# A minibinder against a helix-turn-helix domain

A phenylalanine stands among aliphatic and arginine side chains on one helix of the target, a helix-turn-helix domain from Pseudomonadota. Against this region lies a 64-residue minibinder of three helices. The structures and binding effects described here, however plausible, are computed rather than measured.

Target sequence: MNSEHFVRLALDILKCSQKELAGKLGVSSTQISKWKKGEHMSDDMEKKFRKITNIGEYSPLLVEWAGSVSNAEKWDRLMHFIADRVHDRAETGYVTTPLLDEEGFLCEETIDTLEKMGLSAPKIVPC

Starting binder: PSEEEARRAYRELLEQIAEKYKAVAARKGKSPKEIDAEDFREVLREVAEENKDDPELAEILLSF

Backbone model:
Amino acid sequence: MNSEHFVRLALDILKCSQKELAGKLGVSSTQISKWKKGEHMSDDMEKKFRKITNIGEYSPLLVEWAGSVSNAEKWDRLMHFIADRVHDRAETGYVTTPLLDEEGFLCEETIDTLEKMGLSAPKIVPC
Amino acid sequence: PSEEEARRAYRELLEQIAEKYKAVAARKGKSPKEIDAEDFREVLREVAEENKDDPELAEILLSF
Repeated sequence: MNSEHFVRLALDILKCSQKELAGKLGVSSTQISKWKKGEHMSDDMEKKFRKITNIGEYSPLLVEWAGSVSNAEKWDRLMHFIADRVHDRAETGYVTTPLLDEEGFLCEETIDTLEKMGLSAPKIVPC
Repeated sequence: PSEEEARRAYRELLEQIAEKYKAVAARKGKSPKEIDAEDFREVLREVAEENKDDPELAEILLSF
């Protein structure tokens, strides 16, 4: 899932070729191609990607969609605040997983909903 | 409340935000990509007004 987003984001942020990216990571260009097709990426390799792209713990999909880490941070904060409020309002005596964002599902749900309504990400979300 | 109910409530709130976003963009003669931070704050303020029966949600929306 995330592997293709990591590769695509890295190529865009670093402005490098697939061969150059492979060299930076110490892997083959063939391995980069496999990740672009959705092959699983190890946790250690994800950490390497986060380090060279400097996106912290944010989803690479969110960063790409929002256009910057700064915008991704703002969207992430908004999404989690309203999700937490809606979760509480939904009358739970339980901690539920639907709105906990361990795998980036909240980000995917948000992007899918907004794009179905014809809305592209704004360049800047208020702080 | 089920996982499905919580997700539906979240999507409904996102849809409110998206509808106000479109309305604000139209009033200002802007495309969605031209909306700036102040414009989006106006969007959230209008969504907060529509949700004044939930003061905690309204406060969250106004904090941005």

Each variant is built on and compared with the reference, the best design so far. Residues numbered up to 64 are the binder's here, and all higher numbers are the target's.

## Helix 2 and the middle of helix 1

For the binder in complex with the target, F40M is predicted to reduce affinity. Phe40, on binder helix 2, rests against the target's Leu78, Val125 and Pro126, whereas the methionine variant cannot be placed reliably on the target. Methionine is also hydrophobic, so the broad, rigid shape of the ring may be what matters.

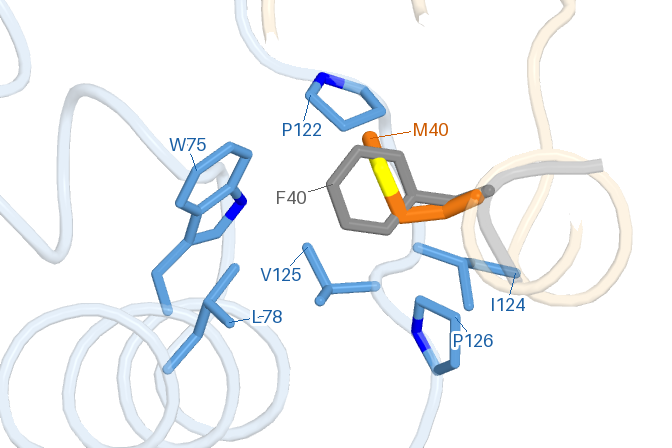
F40M, with the variant laid onto the earlier pose near target Leu78, Val125 and Pro126; the old side chain is gray, the new one orange and the target's residues blue. The close-ups each come from a single predicted structure, whose polar contacts are dashed; some don't hold up in repeat predictions, and the text doesn't count them.

Carrying R11L, the binder is probably weaker than the reference. Arg11, on helix 1, forms a salt bridge with the target's Glu109. Leucine has no charge to offer that carboxylate, and the position of the whole binder becomes uncertain.

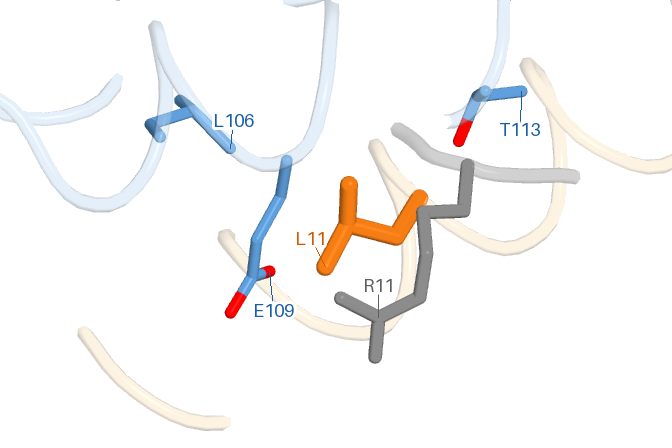
R11L beside target Leu106, Glu109 and Thr113.

With Y10L/F64L, the binder is modelled to underperform the reference. Tyr10 touches the target's Ile82, Ala83, Leu99, Leu106 and Glu109 and hydrogen-bonds to Thr110, while the terminal Phe64 covers Arg77, Leu78 and Phe81. No dependable binding mode emerges for the variant. Both positions lose a ring and one loses a hydroxyl, but the cost cannot be divided between them.

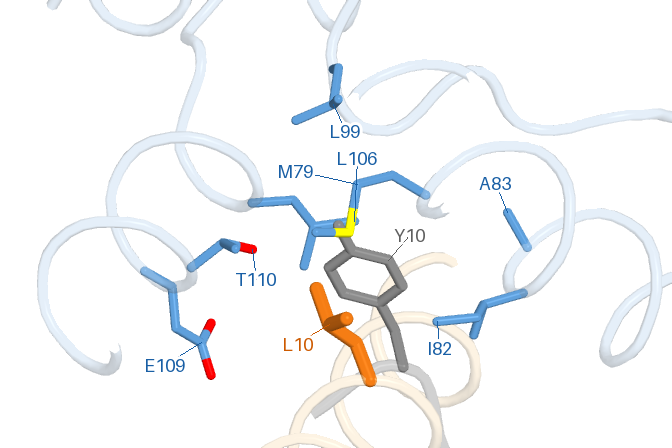
Y10L among target Ile82, Ala83, Leu99, Leu106 and Thr110.

The predicted call for Y10N/R11E is a loss. Again the complex has no well-defined arrangement. Asparagine is probably too short and polar for the space Tyr10 fills, and Glu11 would offer a like charge to the target's Glu109. Either could be responsible, and the starting design remains the reference.

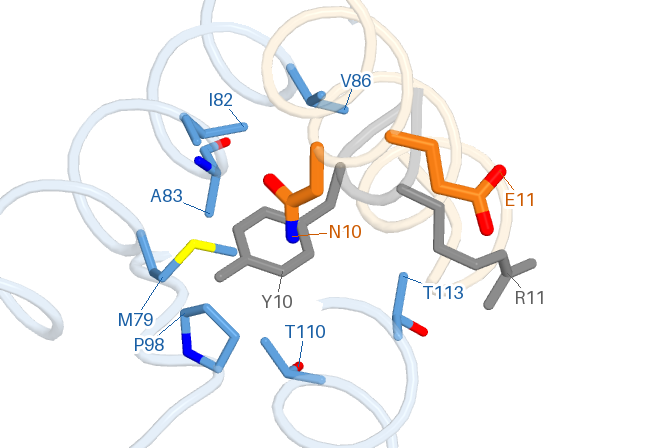
Y10N/R11E near target Ile82, Ala83, Thr110 and Thr113.

With L14W/K22L, the binder is expected to bind more tightly. Leu14 reaches only the target's Thr110 and Thr113, whereas Trp14 extends into a hydrophobic pocket formed by Trp75, Leu78, Met79, Ile82 and Leu114, still touching Thr110. Further along helix 1, Leu22 gives up the lysine's hydrogen bond to the Met117 backbone and lies against Met117 and Leu119.

Filling the pocket is an attractive explanation, although neither replacement is tested alone. Both are carried forward in the new reference.

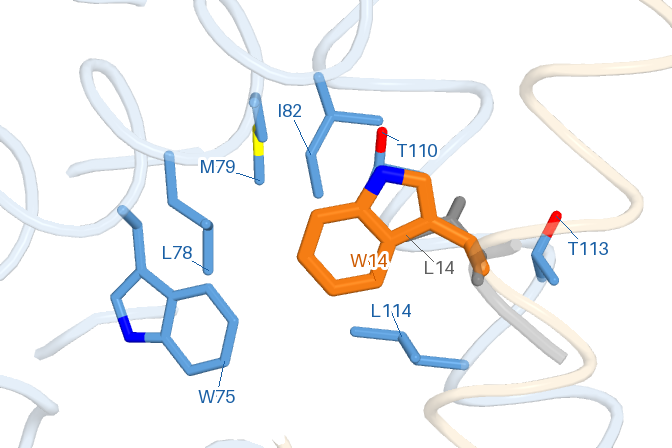
L14W among target Trp75, Leu78, Met79, Ile82 and Leu114.

## The chain ends, helix 3 and neighbouring positions

With E3Y in place, the binder plausibly binds the target about as well as before. Glu3, at the start of helix 1, has no persistent partner in this reference, and Tyr3 settles against the target's Pro98. Rings often sit well on proline, but this peripheral contact seems to add little, and Glu3 stays.

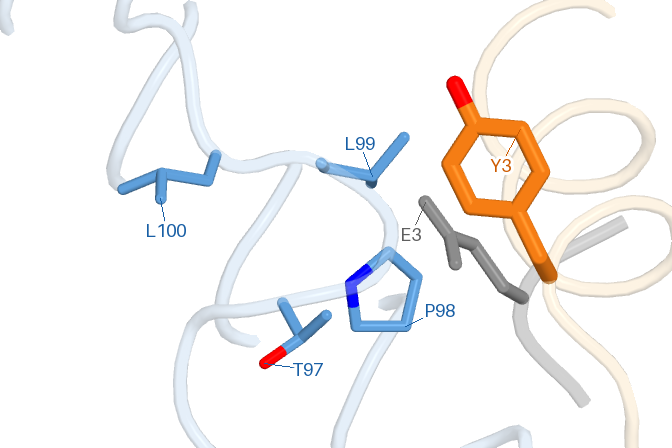
E3Y near target Pro98 and Leu99.

R11L/L61I is predicted to be an affinity-reducing change. Leu11 still touches the target's Glu109 but cannot form the salt bridge, and Ile61, on helix 3, loses the leucine's contact with Ile82. The binder's Asp54 and Glu56 also part from Arg85. The result agrees with R11L alone, so the separate cost of Ile61 is unknown.

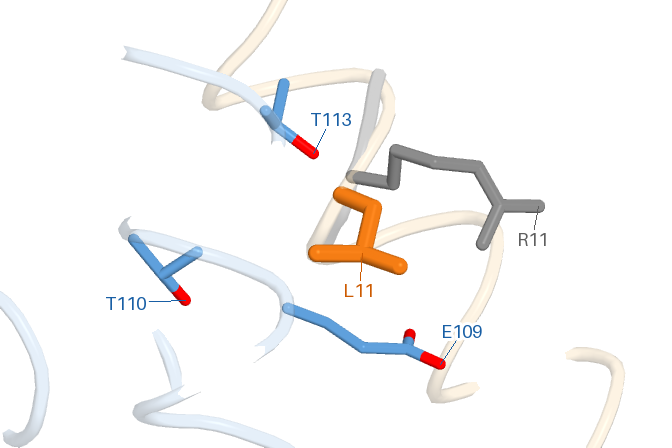
R11L beside target Glu109, Thr110 and Thr113.

Carrying F64V, the binder is probably little different from the reference. Valine keeps the target's Leu78, leaves Arg77 and Phe81, and picks up Pro126. The binder's terminus apparently accepts a smaller hydrophobic group, at least in this background. The replacement is not kept.

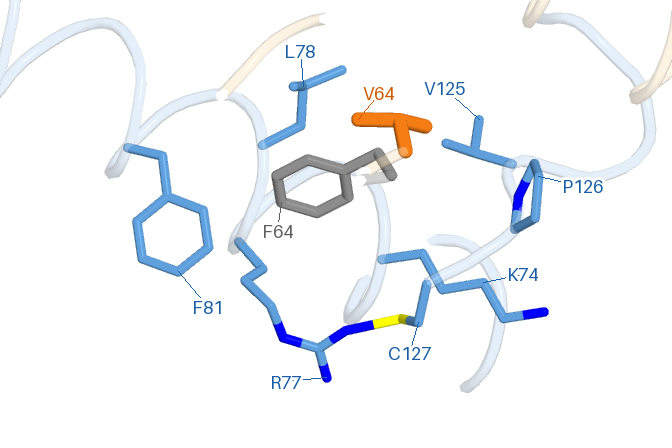
F64V near target Arg77, Leu78, Phe81 and Pro126.

The A9Y/L57Q variant is modelled to fall short of the reference. Tyr9, on helix 1, makes fuller contact with the target's Val86, which alanine only grazes. Gln57, on helix 3, loses the leucine's contact with Arg85, and the salt bridges from Arg11 to Glu109 and from Asp54 to Arg85 disappear. These losses may outweigh the added surface, though either replacement could cause them.

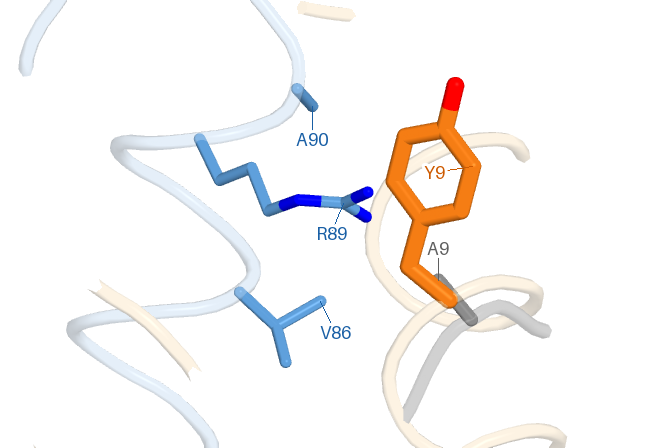
A9Y near target Val86, Arg89 and Ala90.

For P32K/L57R, the computed call is a loss. Lys32, in the loop after helix 1, gains a hydrogen bond to the backbone of the target's Gly118. Arg57 trades packing against Arg85 for a place near Arg89, where like charges could repel, and Asp54 again loses its salt bridge. Both variants that put a polar residue at 57 fare worse, which suggests a preference for leucine, but each includes a second replacement.

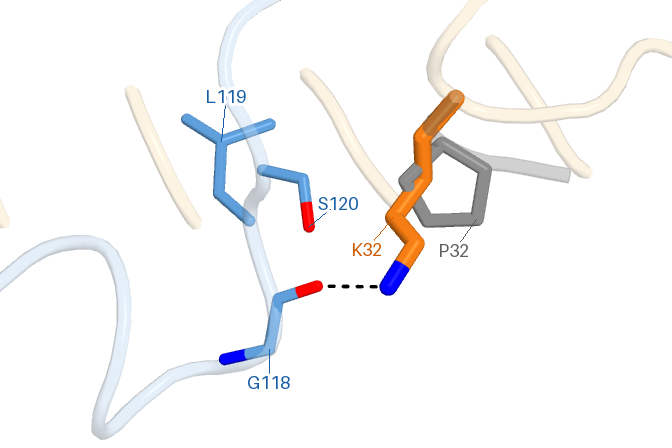
P32K beside target Gly118, Leu119 and Ser120.

## The flanks of helix 1 and the following loop

With L13E, tighter binding is expected. Leu13 touches the target's Ile82; glutamate preserves that contact and adds a salt bridge to Arg89. The position lies where hydrophobic surface meets arginines, which plausibly suits a short carbon stem ending in a carboxylate. The binder's Arg7 and Tyr10 also gain contacts, while Asp54 loses its bridge to Arg85. Glu13 joins the reference.

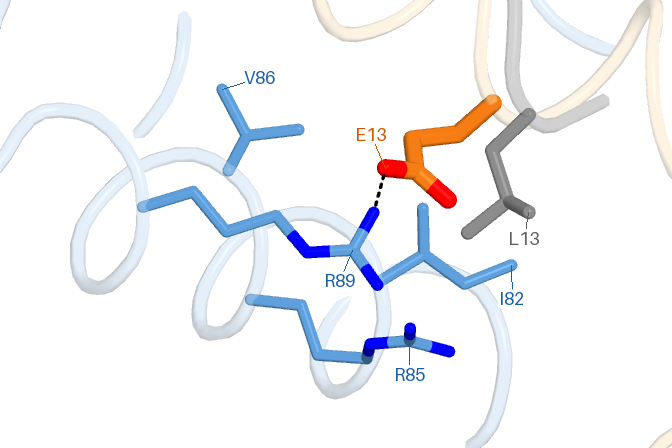
L13E near target Ile82, Arg85 and Arg89.

With E19Q in place, the binder plausibly binds much the same. Glu19 only brushes the target's Met117, and Gln19 sits more fully against it. A neutral amide may be a more comfortable neighbour for methionine, but no clear benefit appears, and the reference is unchanged.

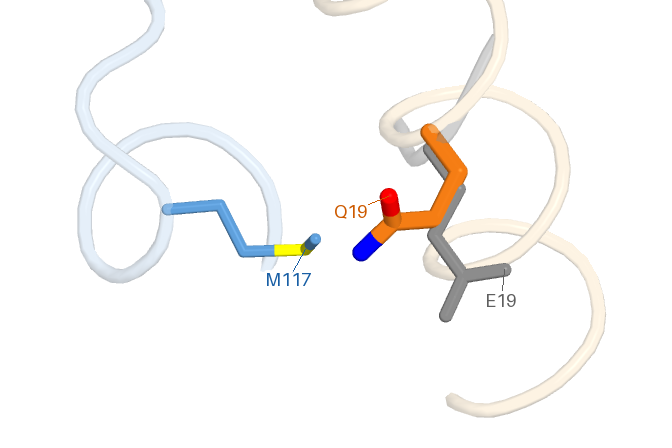
E19Q beside target Met117.

For the complex, K33R is predicted to be affinity-neutral. Lys33 has no lasting target contact in this reference, while Arg33 reaches Gly118 and forms a salt bridge with Glu115. An ion pair on a loop may barely repay the cost of shedding water and holding a long side chain still. Lys33 is retained.

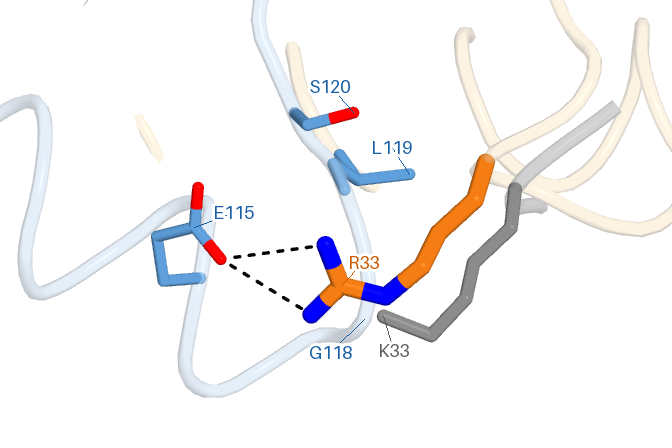
K33R near target Glu115 and Gly118.

## Helix 3 and the terminus, with partners elsewhere

Carrying I35Q/S63Q, the binder is probably far weaker than the reference. Loop residue Ile35 has no regular target partner, and Ser63, at the end of helix 3, is linked to the target's Lys74 by a backbone hydrogen bond. The variant finds no convincing position on the target. These sparse contacts do not explain so large a loss; a disturbance of the binder's own fold is one possibility.

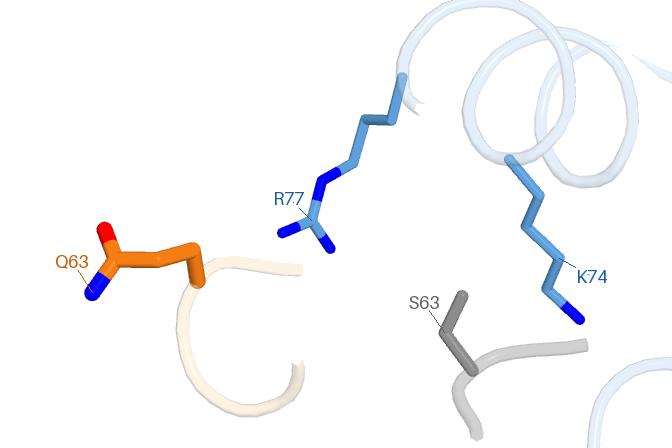
S63Q, with the variant laid onto the earlier pose near target Lys74 and Arg77.

The A9S/F64E variant is modelled to perform far below the reference. Ser9 keeps the alanine's contact with the target's Val86. Phe64 by now lies against Lys74, Trp75 and Leu78, but Glu64 scarcely reaches even Lys74, and Ile60 loses Arg77. Since valine is tolerated at 64 in an earlier reference, a charge on this hydrophobic patch is a likelier problem than the missing ring. A contribution from Ser9 cannot be excluded.

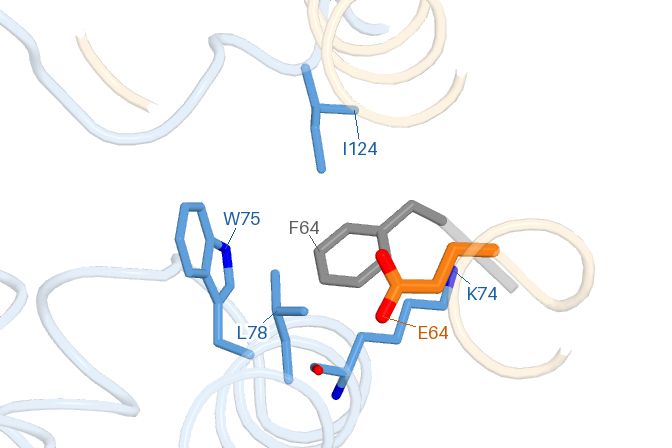
F64E near target Lys74, Trp75 and Leu78.

The predicted call for E3L/I60L is a loss. Glu3 touches the target's Pro98 in this reference, whereas Leu3 only skims Leu99, and the binder's Arg7 also leaves Pro98. Leu60 keeps Arg77 and Leu78 but misses Phe81, perhaps because it branches at a different carbon from isoleucine. Packing thins at both sites, so neither can be singled out.

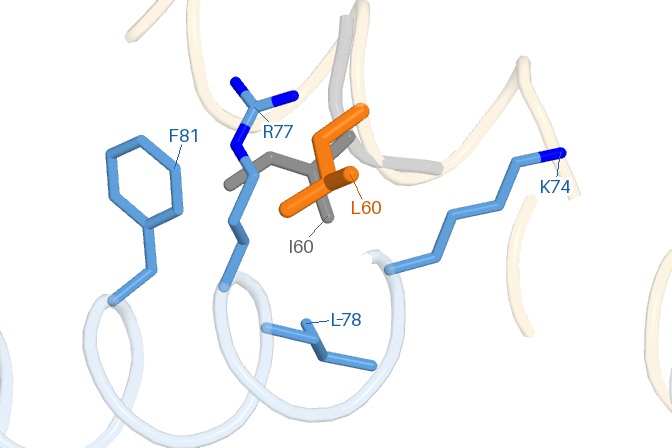
I60L near target Arg77, Leu78 and Phe81.

## Along helix 1

With Y10K, the binder is expected to bind less tightly. Tyr10 touches the target's Ile82, Ala83, Val86, Leu99, Phe105, Leu106 and Glu109, and hydrogen-bonds to Thr110. Lys10 keeps only Glu109, forming a salt bridge there, as does Arg7, while Arg11 loses its own. The new ion pairs apparently cannot replace a well-enclosed ring and its hydroxyl, consistent with the variants containing Leu10 and Asn10.

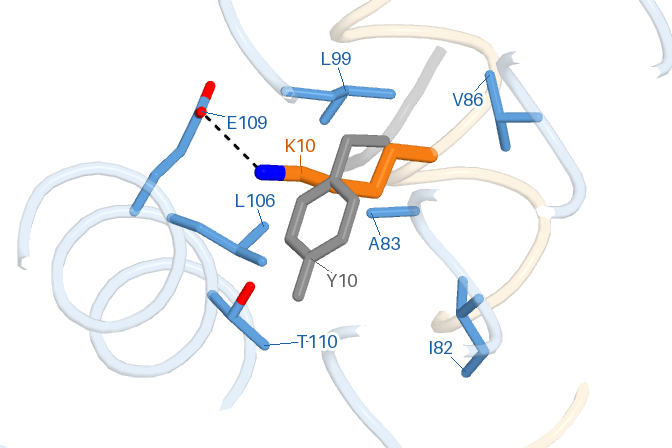
Y10K among target Ile82, Val86, Leu99, Glu109 and Thr110.

With A6V/E19Q in place, the binder plausibly binds the target better. Val6 meets the same target residues as alanine, Thr96 and Leu99, with more hydrophobic bulk, and Gln19 again rests on Met117. Elsewhere, Ile17 gains Ile82 and Leu44 gains Leu78, though Tyr10 loses Leu99, Phe40 loses Ile124 and Glu56 approaches the like-charged Asp84. E19Q alone makes little difference on the same reference, so Val6 is the likely source of the gain, possibly helped by Gln19. Both are kept.

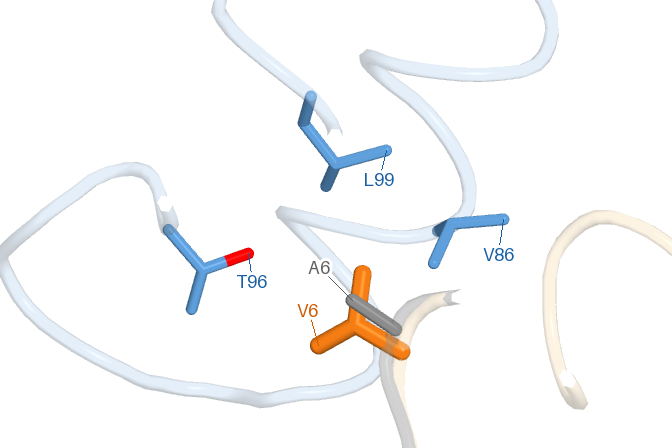
A6V near target Val86, Thr96 and Leu99.

## The assembled interface

The best design overall carries A6V/L13E/L14W/E19Q/K22L. It is predicted to bind far better than the starting binder, and its interface is modelled with confidence.

Final binder: PSEEEVRRAYREEWEQIAQKYLAVAARKGKSPKEIDAEDFREVLREVAEENKDDPELAEILLSF

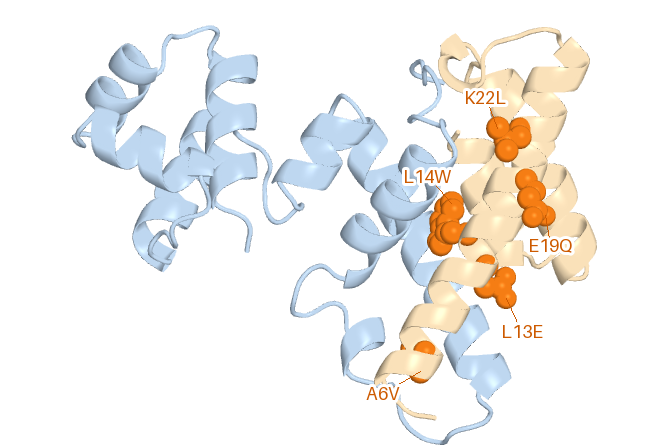
The whole final complex, with the target pale blue, the binder pale orange and the side chains that differ from the start as orange spheres.

The predictions favor an aromatic centre on binder helix 1. Tyr10 fills the space between the target's Ile82, Phe105 and Leu106, and Trp14, introduced together with Leu22, occupies the pocket by Trp75, Met79 and Leu114; both hydrogen-bond to Thr110 in the final model. Around them the preference is for hydrophobic packing: valine at 6, phenylalanine at 40 and, less certainly, leucine at 22 and 57, isoleucine at 60 and a nonpolar residue at 64.

Charge is favored where it complements the border of this surface, with Arg11 facing the target's Glu109 and Glu13 facing Arg85 and Arg89. Extra contacts at positions 3, 19 and 33 bring little predicted benefit on their own. The models argue against giving up the rings at 10 and 40 or the positive charge at 11. From paired replacements only, they also caution against polar residues at 57, an acid at 64, and glutamines at 35 and 63 together.